The target is the DUF2384 domain-containing protein from Marinobacter sp. NP-4(2019).

Target sequence: MEGKRVSMKFSGIWRPSNMGNETLSDRISMAGELGLEESELTGAYDAAHLTNEDLEALRSVLAKNMGGDRENMAHWLRTENSQLGAAPLDLVKTHEGFESVVACLERILNR

Starting minibinder: RRRIRRRFRRLFRRLKRLAEERGVPFPAFFDIRQEDVEDILSDADLRELASIIDRMPDASPEDFRELYLSFLDIFLAVLAQ

A model of the two together, with the target as the first chain:
Amino acid sequence: MEGKRVSMKFSGIWRPSNMGNETLSDRISMAGELGLEESELTGAYDAAHLTNEDLEALRSVLAKNMGGDRENMAHWLRTENSQLGAAPLDLVKTHEGFESVVACLERILNR
Amino acid sequence: RRRIRRRFRRLFRRLKRLAEERGVPFPAFFDIRQEDVEDILSDADLRELASIIDRMPDASPEDFRELYLSFLDIFLAVLAQ
């Protein structure tokens, strides 16, 4: 039960009880808000176990840095970052890497 | 530092003019963070930004976008150090 998605029952008004896997539609929507393809976030969801709440927090802090321009946001996420030592999209494949990406953006905001 | 701020402000005005000439929306985040960047950027950063902007007038639309993204990368790297 705990090691896999155990609730396959959905209604239009209650949340799935699985381990936070988002629907494909939810993942596509979240990727679009970041200017990304859904496939670019597979590691964030499946390896780091991030939720759309986590990714919305990332989107919010990233948008504060870039005025919400999705192409600029996607560029930053895809590009090797000398301050982080990797591309942010590679780092969000682990929870610790995700925290480092958010911390970097918060450092930029607070500079 | 006053010299660096003055030169950076000139580059900023030039970037704005180049964007307007291309019909590209002006990037509001440059206005928001301009003073923060001008307070900390180095002479080397300034020269690199100037080199990027110097290449913009004759750039194709695709090359202009790449130069703009290079400017953004440096701008954010300055703030992240």

All structures and binding effects here are computed rather than measured.

Were the binder to take on Leu79Ile and Ala80Ser, the predicted result would be weaker binding. At the end of its fourth helix, both original residues rest against the target's Ile108, while their backbones hydrogen-bond to its Arg111 and Arg107, respectively. The mutant finds no reliable pose, perhaps because a reshaped side chain and a new hydroxyl fit this patch poorly.

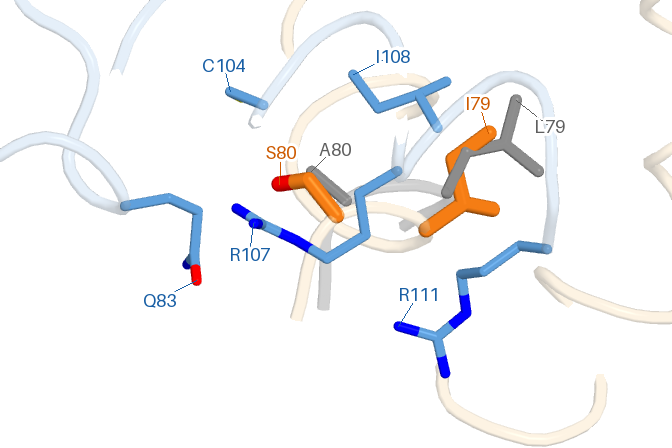
Leu79Ile and Ala80Ser near the target's Arg107, Ile108 and Arg111, with old side chains gray, new ones orange and target residues blue. Here and below, any dashes link polar atoms that lie close in one sampled model; a bond that most other predictions lack is treated as absent in the text.

Given Leu72Lys and Asp73Met, the mutant is expected to fall short of the running best, still the starting design. In that design, Leu72 lies against the target's Asn72, and Asp73 hydrogen-bonds to its His75. Methionine cannot keep that bond, but with no dependable pose, the cause stays open.

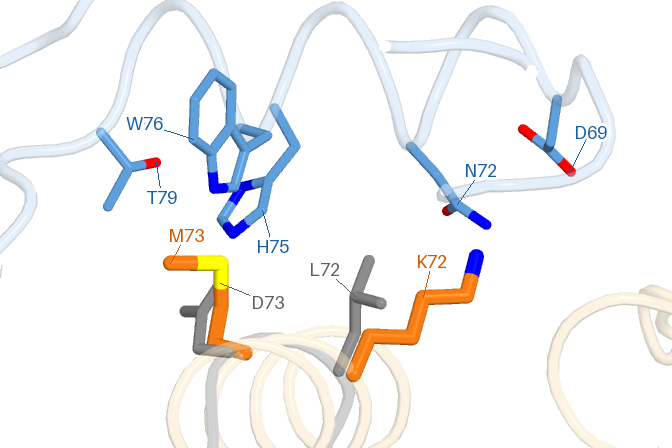
Leu72Lys and Asp73Met overlaid on the earlier pose, near the target's Asn72 and His75.

With Phe29Ser and Ala80His, interaction with the target is predicted to be disfavoured. Phe29, in the binder's second helix, only grazes the target's Asn65 and Met66, whereas Ala80 nestles against its Gln83 and Ile108. No convincing pose emerges, and histidine may be too bulky for alanine's place.

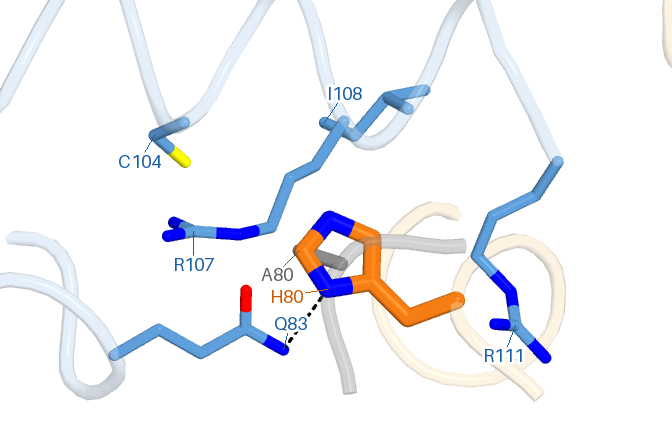
Ala80His beside the target's Gln83, Arg107 and Ile108.

Placing Phe29His and Tyr68Leu in the binder weakens modelled binding. Tyr68 on the fourth helix hydrogen-bonds to the target's Asn72, which leucine's side chain cannot do, and histidine makes position 29 more polar. The pose becomes uncertain, and either replacement could be responsible.

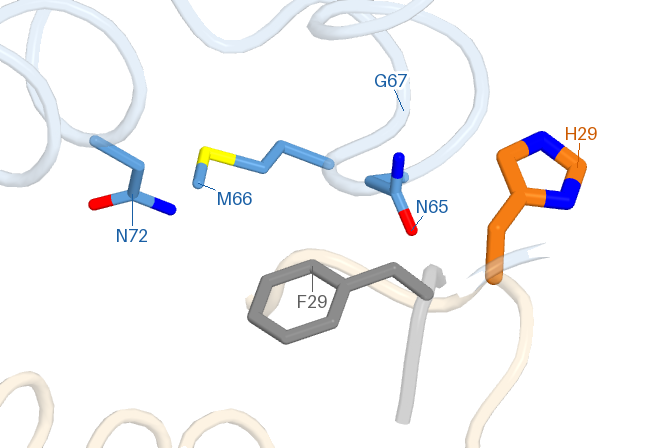
Phe29His overlaid on the earlier pose, near the target's Asn65 and Met66.

Tyr68Ile and Ala80Arg render the binder less potent in the prediction, with no trustworthy pose. Isoleucine gives up the hydrogen bond to the target's Asn72, while arginine brings bulk and positive charge close to its Arg107, plausibly causing crowding or repulsion.

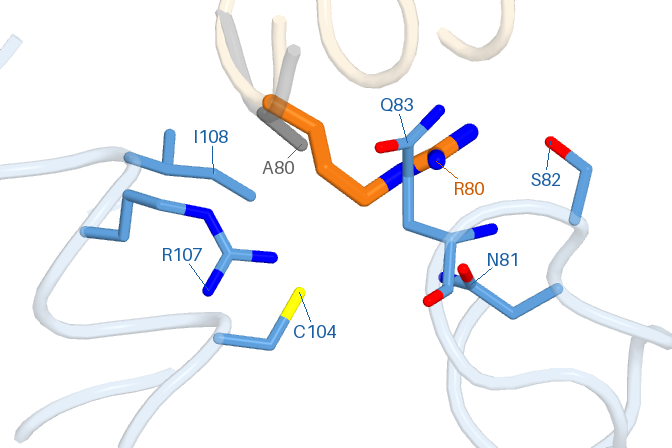
Ala80Arg overlaid on the earlier pose, near the target's Gln83, Arg107 and Ile108.

The Arg33Leu and Ala77Glu mutant is predicted to bind worse. Arg33, on the binder's second helix, hydrogen-bonds to the backbone of the target's Ile108, and Ala77 merely brushes its Gln83. The mutant has no settled pose, possibly because leucine offers that backbone no side-chain donor.

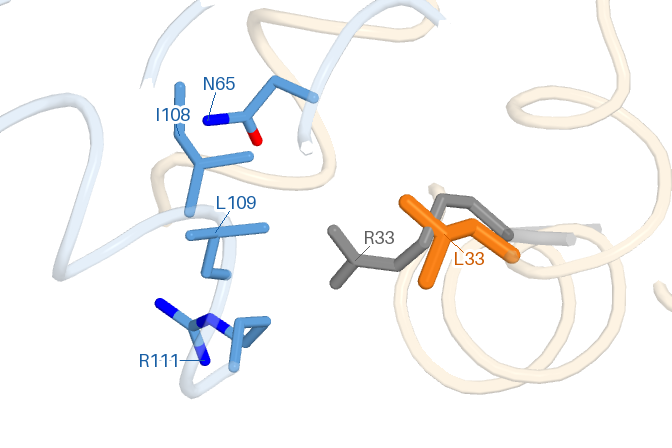
Arg33Leu overlaid on the earlier pose, near the target's Ile108, Leu109 and Arg111.

Were the binder to adopt Asp36Val, Leu69Tyr and Ala77Asn, the result would be a large gain in predicted binding. Val36 packs against the target's Arg111, which aspartate hardly reached. Tyr69 keeps leucine's contact with the target's His75, now using an aromatic ring, and Asn77 adds a hydrogen bond to its Ser82.

Elsewhere, the binder's Pro27 and Leu72 meet the target's Met66 and Phe29 reaches its Ile108, although Ile40 eases away from its Arg111. The gain may be shared among the replacements, and all three carry forward in the new running best.

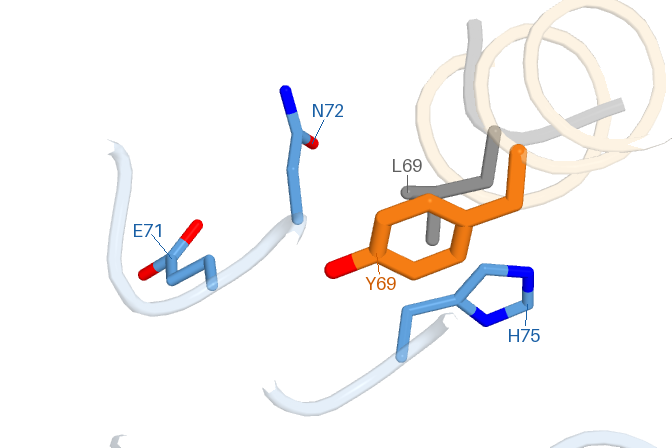
Leu69Tyr beside the target's Glu71, Asn72 and His75.

Given Leu76Ile and Ala80Leu, the mutant is expected to fall far short of the running best. The binder's Leu76 bridges the target's Met66 and Ile108, a natural hydrophobic match. Isoleucine branches closer to the backbone and leucine outgrows alanine, so a poor fit could explain why no firm pose is found.

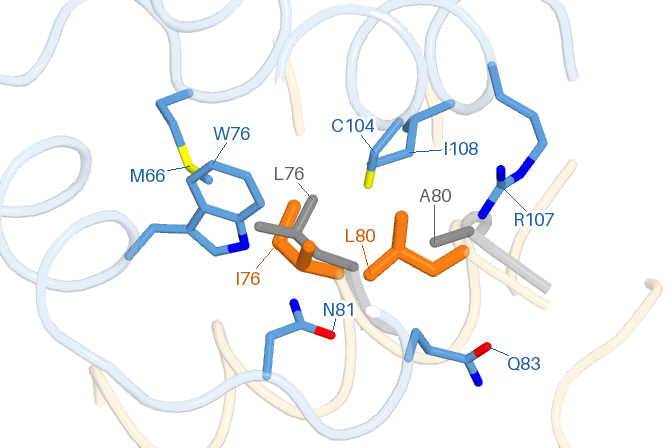
Leu76Ile and Ala80Leu near the target's Met66, Gln83 and Ile108.

Under Phe29Ser, Ile40Phe and Tyr69His, modelled binding is disfavoured. Ser29 abandons phenylalanine's packing on the target's Asn65 and Ile108, and Phe40 is as marginal a contact as isoleucine was. His69 stays on the target's His75 and adds a hydrogen bond to its Asn72, but the binder's Tyr68 loses its own, and Arg33 loses one to the target's Arg111 backbone. These losses may outweigh the gains.

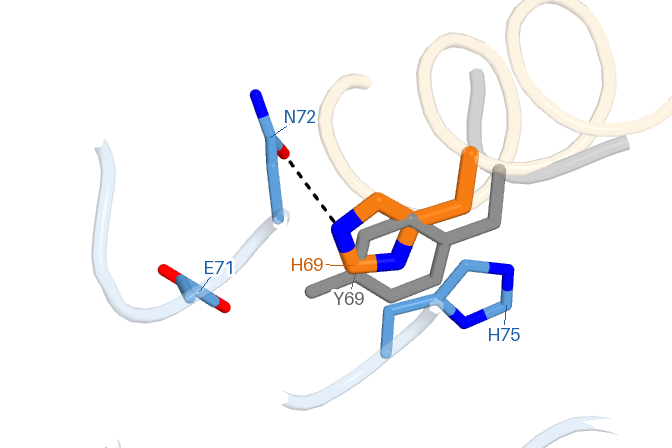
Tyr69His beside the target's Glu71, Asn72 and His75.

Introducing Pro25Lys and Ile53Val weakens predicted binding. Pro25, in a binder loop, skims the target's Asp69, yet lysine forms no lasting contact despite its complementary charge. Position 53, in the third helix, has no steady target contact either way. The binder's Pro27 also leaves the target's Met66, hinting that proline helps shape the loop.

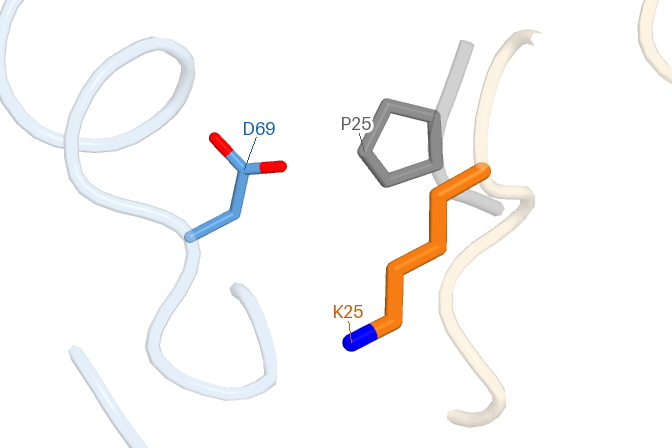
Pro25Lys near the target's Asp69.

Phe29Tyr, Asp73Tyr and Leu76Asn render the binder far less potent in the model, with no credible pose. Position 29 gains a hydroxyl and position 73 loses the carboxylate that bonds to the target's His75. Asn76 puts a polar amide against the target's greasy Met66 and Ile108, a likely mismatch, though it is not tested alone.

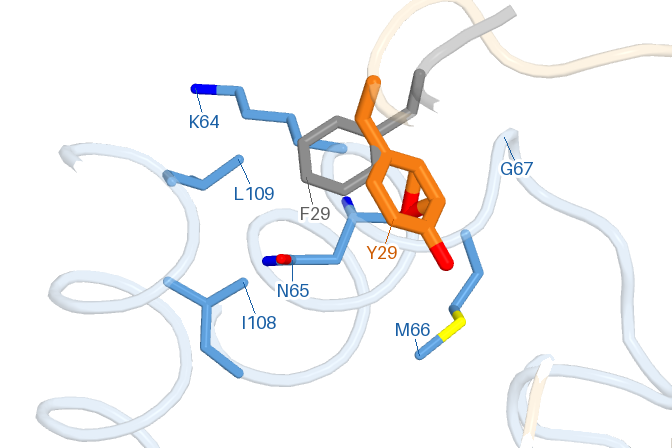
Phe29Tyr near the target's Asn65, Met66 and Ile108.

The Phe29Leu and Arg33Lys mutant is predicted to bind better. Leu29 stays on the target's Asn65 and trades its Ile108 for Leu109. Lys33 preserves arginine's hydrogen bonds to the backbone of the target's Leu109 and Arg111, while its packing moves from Arg111 to Leu109. The binder's Val78 gains a backbone bond to that same Arg111, although Tyr68's bond to the target's Asn72 and Leu72's contact with its Met66 lapse. The slimmer pair may fit better around the target's tail, and both join the running best.

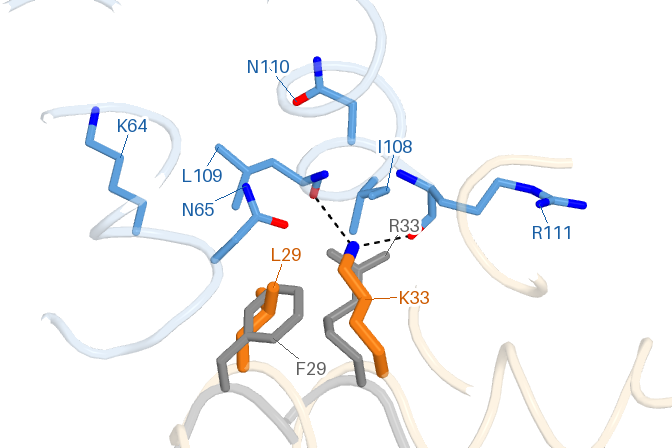
Phe29Leu and Arg33Lys near the target's Asn65, Leu109 and Arg111.

Were the binder to take on Leu76Ile, Ala80Phe and Gln81Lys, predicted binding would drop sharply. Phenylalanine is much larger than the alanine tucked against the target's Gln83 and Ile108, and lysine adds positive charge where Gln81's backbone bonds to its Arg111. Either, or the reshaped side chain at 76, might explain the lack of a reliable pose.

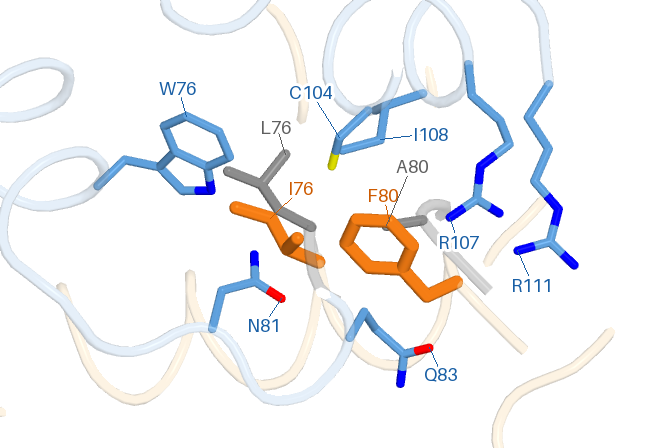
Leu76Ile and Ala80Phe near the target's Gln83, Arg107 and Ile108.

Given Met56Ile and Leu72Arg, the mutant is expected to surpass the running best. Position 56, in the third helix, makes no steady target contact before or after. Where leucine simply leaned on the target's Asn72, arginine packs against its Met66 and Trp76 and hydrogen-bonds to its His75 and to both the backbone and side chain of Asn72.

The binder's Asp73 lets go of the target's His75, and Arg65 loses its bond to the target's Asn72. Arginine's long stem and spread of donors probably more than compensate, though Ile56 could help indirectly. Both replacements are kept.

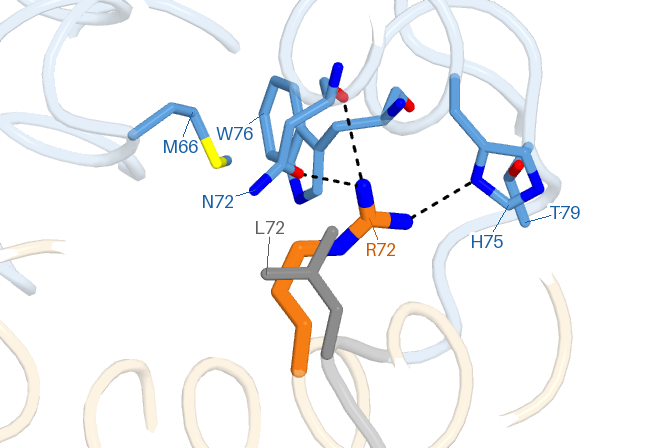
Leu72Arg among the target's Met66, Asn72, His75 and Trp76.

With Leu76Ile and Leu79Ile, interaction is predicted to be strongly disfavoured. Both isoleucines keep the leucines' partners on the target: Met66 and Ile108 for position 76, Ile108 and Arg111 for position 79. Farther away, the binder's Pro25 and Arg65 lose hold of the target's Asp69. The local contacts do not explain so large a drop, though isoleucine's branching may suit the helix less well.

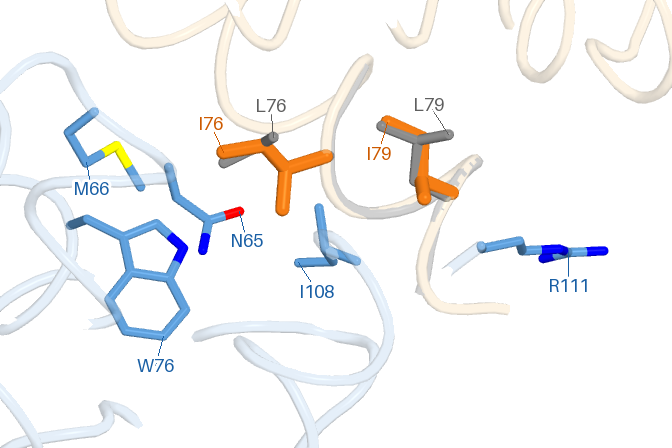
Leu76Ile and Leu79Ile near the target's Met66, Ile108 and Arg111.

Putting Lys33Leu and Arg65Thr in the binder greatly weakens modelled binding and leaves no dependable pose. Leucine cannot reproduce Lys33's hydrogen bonds to the target's backbone, and short, neutral threonine cannot form Arg65's salt bridges with the target's Asp69 and Glu71. Both losses plausibly matter.

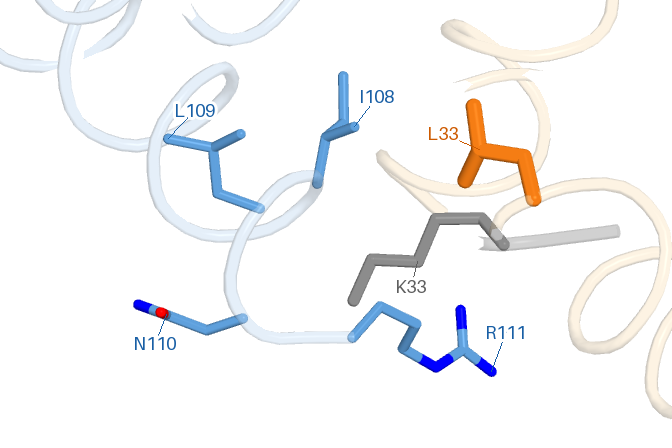
Lys33Leu overlaid on the earlier pose, near the target's Leu109 and Arg111.

Pro25Asn, Val78Asp and Ala80Glu render the binder much less potent in the prediction, with no convincing pose. The proline resting on the target's Asp69 is gone, and acids arrive near its Arg107 and Arg111. That sounds complementary, but Val78 and Ala80 bond to those arginines through the binder's backbone, and glutamate may sit badly against the target's Ile108.

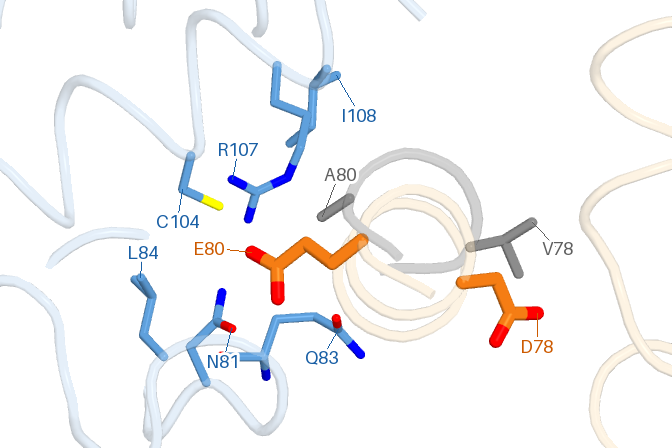
Val78Asp and Ala80Glu overlaid on the earlier pose, near the target's Gln83, Arg107 and Ile108.

The best design overall carries Phe29Leu, Arg33Lys, Asp36Val, Met56Ile, Leu69Tyr, Leu72Arg and Ala77Asn. It has a confidently modelled interface and is predicted to bind far better than the start.

Final sequence: RRRIRRRFRRLFRRLKRLAEERGVPFPALFDIKQEVVEDILSDADLRELASIIDRIPDASPEDFRELYYSFRDIFLNVLAQ

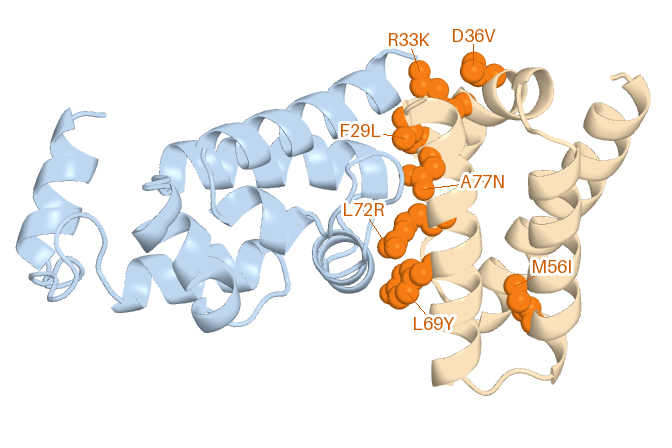
The final complex, with the target pale blue, the binder pale orange and side chains that differ from the start as orange spheres.

The predictions favor a binder whose fourth helix carries most of the interface. They favor Arg65 facing the target's acidic Asp69 and Glu71, an aromatic Tyr69 against its His75, and Arg72 combining packing on its Met66 and Trp76 with hydrogen bonds to its Asn72 and His75. Further along, they favor Leu76 and Leu79 on the target's Ile108, a polar Asn77 for its Ser82, and a small Ala80, with the backbone of positions 78 to 81 bonding to its Arg107 and Arg111.

Support comes from the binder's Pro25 and Pro27, a hydrophobic Leu29 against the target's Leu109, and a donor such as Lys33 for the target's terminal backbone. The predictions argue against anything larger than alanine at 80, isoleucine at 76 or 79, polar side chains at 29 or 76, and removing the positive residues at 33 or 65. Every mutant combines replacements, so each of these preferences remains an inference.